Designing a helical minibinder against RsmD

A phenylalanine on a helix, with a second phenylalanine one turn along, is the most distinctive feature of this site on RsmD, the bacterial 16S rRNA (guanine(966)-N(2))-methyltransferase. The binder is a 63-residue miniprotein with two helices.

Target sequence: MRIIAGRFRGRTLAAPKTGAVRPTADRVREAVFSILGERVVGSRVLDLFAGTGALGLEALSRGARCAVFVDSHRPSVALIRANLERCGVRPPEGEVLVLSAAAAIFRLAFQSRLFDLIFMDPPYGKGWIGKTLALLEPISAPDALVVAEHHEHDPVTEPFPPWQIADRRRYGTVAVTFFRRGGDLSGNL

Starting binder: MDDDDDDDDDGDSSDDKRRLFRMFSLALKILEILSESDDDDDGLWEFAKPMLKKYKRRLRELR

The two are predicted to dock like this:
Amino acid sequence: MRIIAGRFRGRTLAAPKTGAVRPTADRVREAVFSILGERVVGSRVLDLFAGTGALGLEALSRGARCAVFVDSHRPSVALIRANLERCGVRPPEGEVLVLSAAAAIFRLAFQSRLFDLIFMDPPYGKGWIGKTLALLEPISAPDALVVAEHHEHDPVTEPFPPWQIADRRRYGTVAVTFFRRGGDLSGNL
Amino acid sequence: MDDDDDDDDDGDSSDDKRRLFRMFSLALKILEILSESDDDDDGLWEFAKPMLKKYKRRLRELR
């Protein structure tokens, strides 16, 4: 597993020994960041189910302003911290929250934090994408984009207000759905 | 006891009140999710309870 582009390009990231899935992770990450393009530059990034931190670190490598990495699984937190160190990323550029996604969202909202890019790769098949989207508005910038990785069979079905599906891509059994804030709020941005 | 919080900030702007209301709404959504299961997701209840208590008291003060 490697950082694909940007200032950390080619850095090898620590990965879990039990890597249940992985061979397509670099390809999916490359495709996602190709779609995101210049949106990454200067963005405030939230990686809600960070795992190894690869998504947030790729964003930082490509010019994101800062990234917050959230994971409640202690072995994952250890990998995130090791990978931040491998890339020389320190607070406030990279920040780790050892919390569930919902607890992290609550804390970040209490701190009046806003994010431009929000990644989520929750456990499959439990409706966590919809549940998490329901909580995100208070920490979402008006032009925020949410990038959700899920199984192709998971019913990421209708838009969940204020979120609307902006794009969806499939990479084998993995799907990535992009959500943006819906409703043209041009009157009061 | 109703004097268990030291909160006498008068809410110096409507933006602060709107932000507090949004936090209250977020806490309610989280508590609804938790009430449907026995999982206390990393002490989410402990983050949400003080905010709900504070907001409830302020609502009483507004009549």

The two phenylalanines are the target's F106 and F110. Every structure and outcome here is a computed prediction, and no affinity has been measured. Each round mutates the incumbent, the best design so far, and only an improvement replaces it.

Round 1. K17->R exchanges one positive side chain for another in the binder's first helix. The starting design has no reliable placement on the target, so K17 has no partners to name. Against the incumbent, predicted binding is about equivalent. R17 makes no consistent contact with the target, and the mutation is dropped.

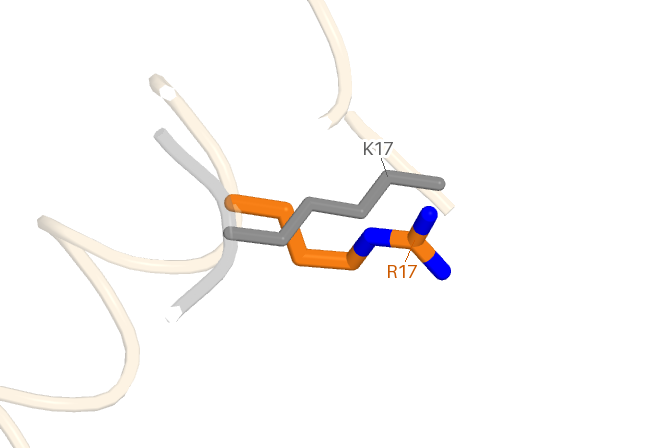
K17->R, with the old side chain in gray and the new in orange; target residues, blue in the close-ups, are too distant to be drawn here. Only one of the repeated predictions is pictured each time, with dashes for its possible hydrogen bonds; the description keeps to bonds found in a majority of the models.

Round 2. R19->N + M23->L + L26->I + I30->F removes a charge and reshapes three hydrophobic side chains in the first helix, none with defined partners. Compared with the incumbent, the set is predicted to reduce affinity. The binder's placement remains uncertain, so contacts cannot explain the loss.

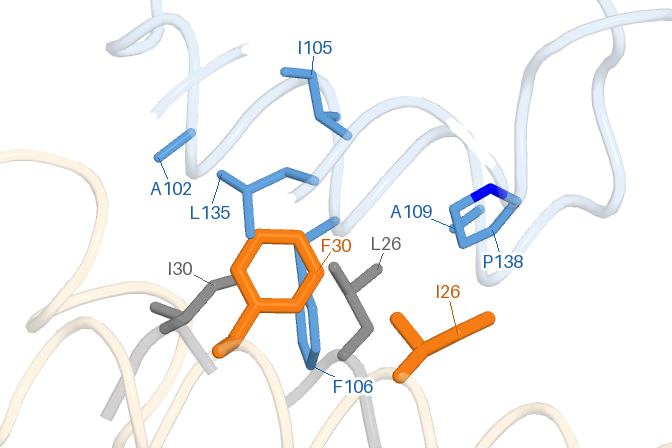
I30->F and L26->I, with target residues A102, I105, F106, A109, L135 and P138.

Round 3. R22->K + L26->E + I30->V + L44->I alters both helices, again with no trustworthy starting contacts. With these mutations, the modelled binder holds the target less firmly. It still finds no definite position. Replacing a leucine with a charged glutamate is the most drastic change, but its effect cannot be separated from the others.

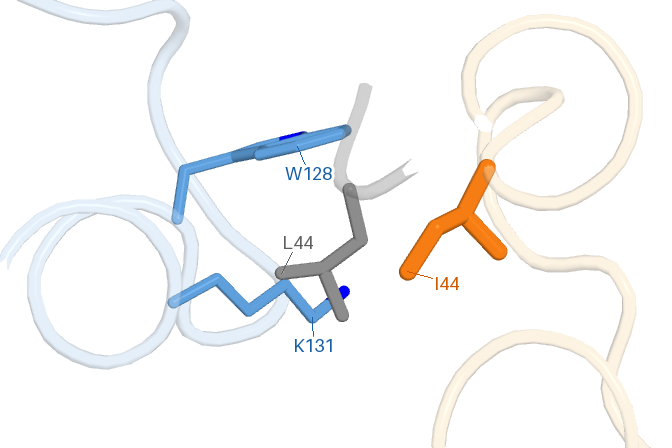
L44->I, with the old binder superposed on the new pose and target residues W128 and K131 drawn.

Round 4. D5->A removes a carboxylate, with no assignable partner, from the binder's acidic N-terminal loop. There is reason to expect that this leaves binding neither stronger nor weaker. A5 has no lasting contact with the target, and the starting design remains the incumbent.

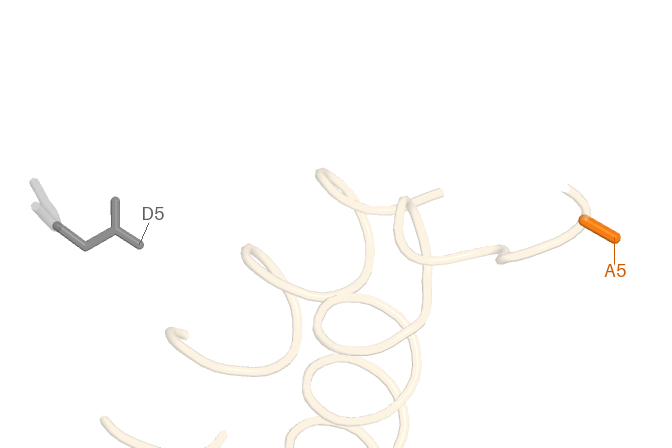
D5->A, with the old binder superposed on the new pose and no target residue near enough to draw.

Round 5. A48->L puts a larger hydrophobic side chain in the second helix, where the alanine has no defined contacts. Against the incumbent, predicted binding is far stronger. The binder now takes up a definite position, with L48 against the target's F106. Leucine probably reaches the aromatic ring where a methyl group falls short, completing a nonpolar face across the two helices. The mutation is carried forward.

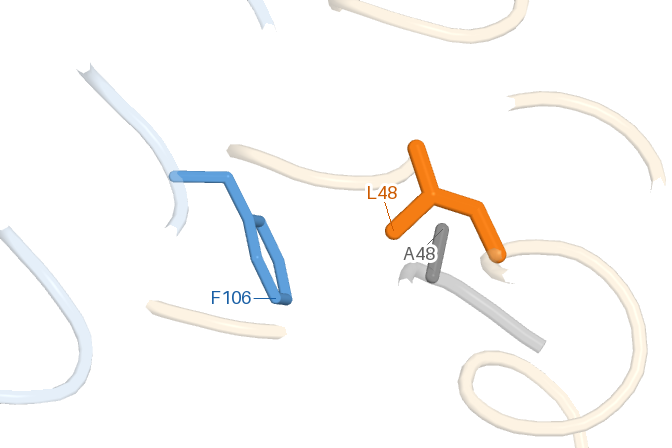
A48->L, with target residue F106.

Round 6. M23->I changes a first-helix methionine that lies against the target's F106, A109 and F110. This is predicted to reduce affinity sharply, and the binder loses its reliable placement. A long, flexible methionine can plausibly fit between the two rings, whereas isoleucine is shorter and branches next to the backbone. Hydrophobicity alone appears insufficient here, and M23 stays.

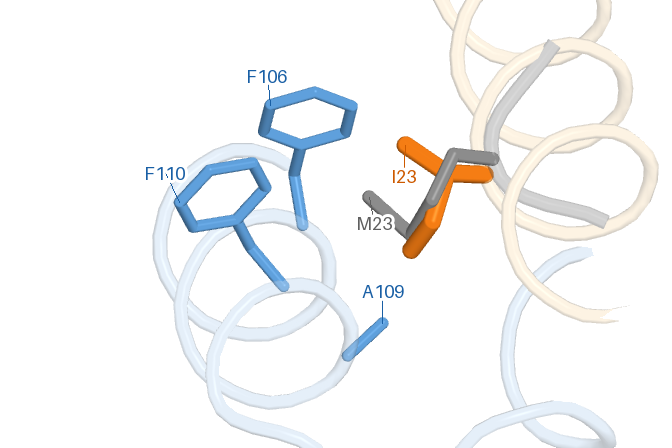
M23->I, with target residues F106, A109 and F110.

Round 7. L26->N puts an amide in place of a leucine that touches the target's I105, F106 and L135. With it, the modelled binder holds the target far less firmly. Once again no dependable pose emerges. The two side chains are similar in size, so the likely cost is polarity: an amide buried among these nonpolar groups would give up water without gaining hydrogen bonds. L26 stays.

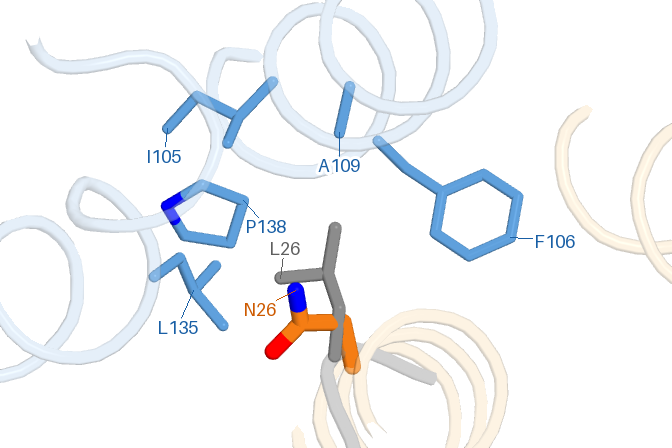
L26->N, with target residues I105, F106, A109, L135 and P138.

Round 8. L44->F enlarges a second-helix residue that rests on the target's A102 and A103. There is reason to expect weaker binding. F44 touches A103 and F106 instead. Elsewhere, binder A27 meets target F106, binder M51 meets target F110, and binder D41 hydrogen-bonds to target S100. These gains do not explain the decline, though the ring may nudge the binder into a poorer overall fit. L44 stays.

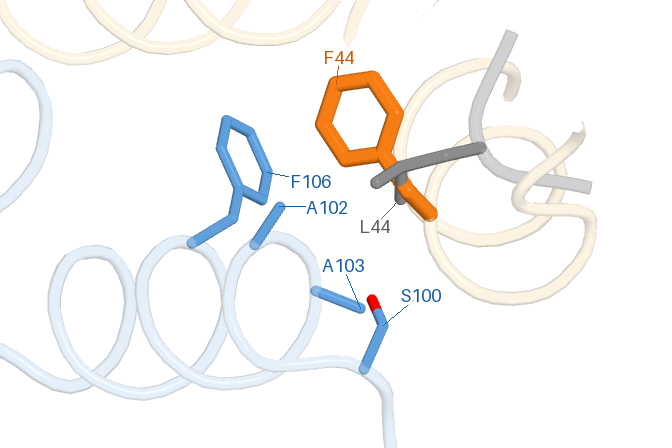
L44->F, with target residues S100, A102, A103 and F106.

Round 9. M51->E introduces a charge where the second-helix methionine leans on the target's F106. Against the incumbent, predicted binding is weaker. In this design E51 keeps no stable contact with the target, so lost packing against the ring is a likely cause. The mutation is set aside.

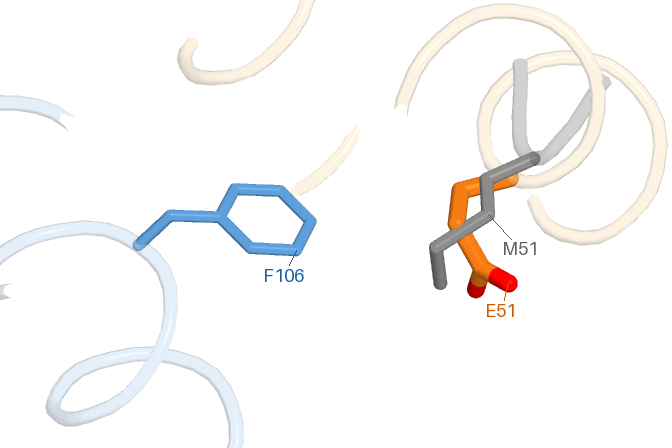
M51->E, with target residue F106.

Round 10. R22->M + P50->G changes an arginine that touches the target's P138 and a second-helix proline with no regular target contact. The pair is predicted to enhance affinity greatly. M22 still touches P138, G50 stays off the target, and binder L44 loses its contact with target A102, so the contacts reveal little. Methionine may suit the nonpolar ring of P138 better, and removing a proline may relax the binder's helix. Neither mutation is tested alone, and both are carried forward.

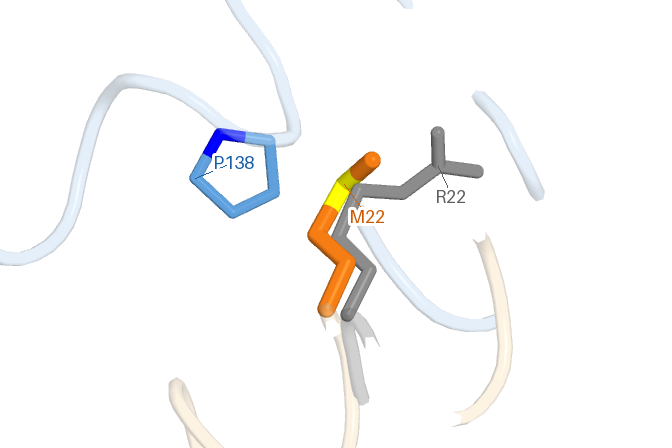
R22->M, with target residue P138.

Round 11. D5->A + R19->F changes a loop aspartate that has no target partner and an arginine that hydrogen-bonds to the target's S112 and the backbone of its F110. With both, the modelled binder holds the target about as firmly. A5 remains unengaged, while F19 gives up the hydrogen bonds and lies against F110. Aromatic packing may roughly repay the polar contacts lost. The incumbent stands.

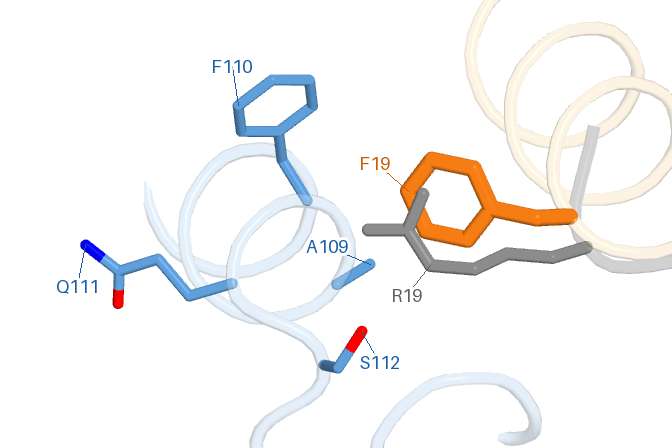
R19->F, with target residues A109, F110, Q111 and S112.

Round 12. S13->R adds a positive charge early in the first helix, where the serine has no persistent target contact. Binding is expected to be neither stronger nor weaker. R13 finds no partner either, presumably because it lies outside the interface, and it is not kept.

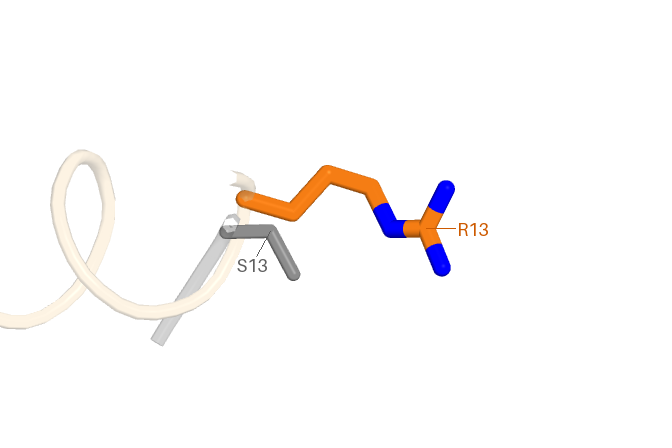
S13->R, with no target residue near enough to draw.

Round 13. I30->V + L44->N shortens an isoleucine that touches the target's A102, F106 and L135, and puts a polar residue in place of the leucine on its A103. Against the incumbent, predicted binding is far weaker. V30 keeps A102 and L135 but no longer reaches F106, while N44 stays on A103. Binder L26 also loses target I105 and binder I33 loses target K131, although binder M51 gains target F110. Looser central packing or an amide on a nonpolar surface could each contribute. Both mutations are dropped.

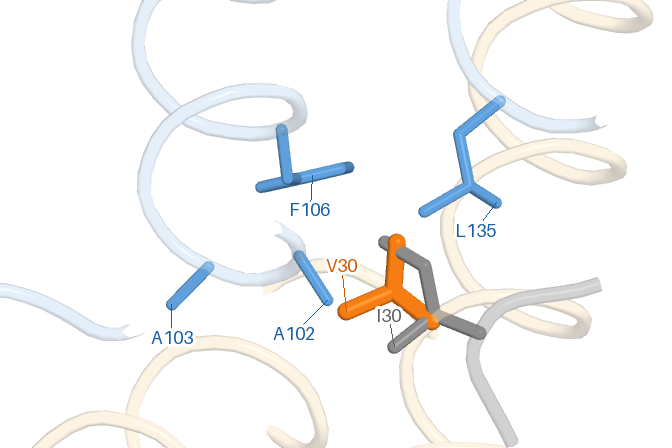
I30->V, with target residues A102, A103, F106 and L135.

Round 14. R19->F + D40->P + M51->E + R63->A changes the arginine bonded to the target's S112 and F110 backbone, the methionine on its F106, and two loop residues without target partners. The set is predicted to enhance affinity. F19 lies against F110, and E51 this time touches F106, probably through its methylene groups. P40 and A63 remain off the target. Since F19 was part of a neutral pair and E51 alone was unfavorable in an earlier design, the contacts do not account for the gain. Loop stiffening or altered overall charge may matter, but no mutation can take the credit. All four are carried forward.

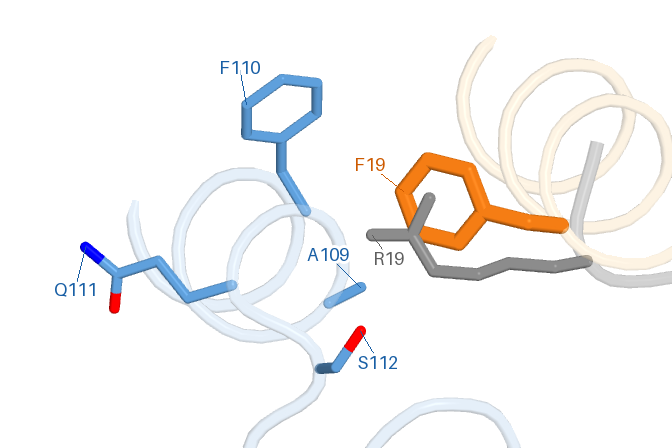
R19->F, with target residues A109, F110, Q111 and S112.

Round 15. K17->R is tried on the new incumbent, where the lysine has no sustained target contact. With it, the modelled binder holds the target about as firmly. R17 likewise engages nothing on the target and leaves the charge unchanged, so K17 stays.

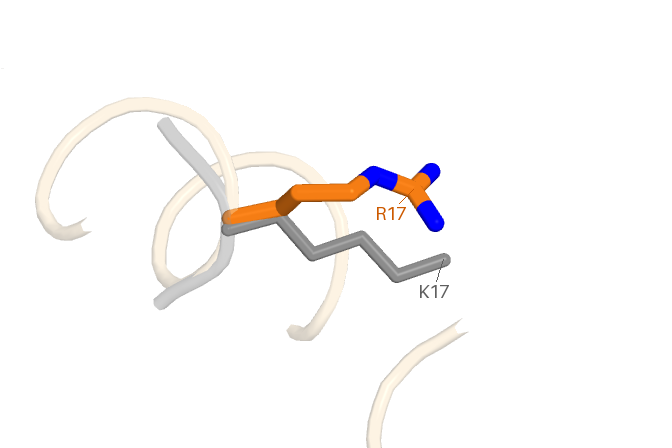
K17->R, with no target residue near enough to draw.

The best design is the one from round 14, carrying R19->F + R22->M + D40->P + A48->L + P50->G + M51->E + R63->A. It is predicted to bind far more strongly than the start, with a confidently modelled interface.

Final binder: MDDDDDDDDDGDSSDDKRFLFMMFSLALKILEILSESDDPDDGLWEFLKGELKKYKRRLRELA

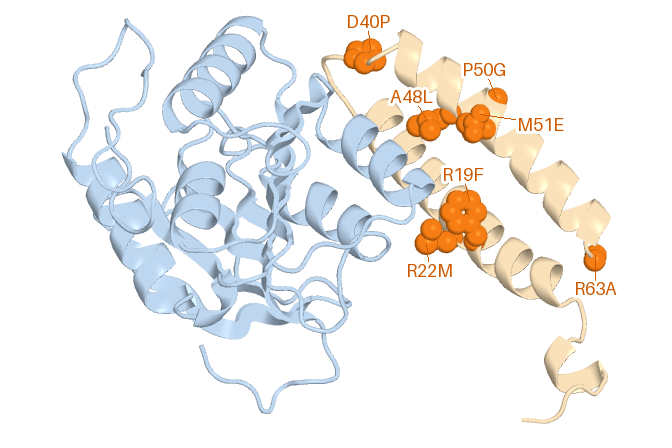
The final complex, with the target in pale blue, the binder in pale orange and the side chains that differ from the start as orange spheres.

The predictions favor a two-helix hydrophobic face built around the target's F106. On the binder's first helix, that means a flexible methionine at 23 spanning target F106, A109 and F110, and a leucine at 26 against I105, F106 and L135. Isoleucine at 30 covers A102, F106 and L135, though it is only ever changed alongside other positions. On the second helix, leucine at 48 gives the clearest single gain, and leucine at 44, over target A103, is preferred to phenylalanine. Binder F47, Y55 and residue 51 also meet F106, with glutamate at 51 accepted in one setting but not another.

Around the rim, binder M22 meets target P138, and position 19 seems to accept either a hydrogen-bonding arginine or a phenylalanine on F110. Binder I33 lies against target W128, K131 and L135, and binder K29 hydrogen-bonds to the backbone of target A134, though neither is tested. The predictions argue against polar, shortened or poorly shaped side chains in the central patch and extra bulk at 44, and possibly against proline within the second helix. The changes tried at 5, 13 and 17, away from the interface, bring no predicted benefit.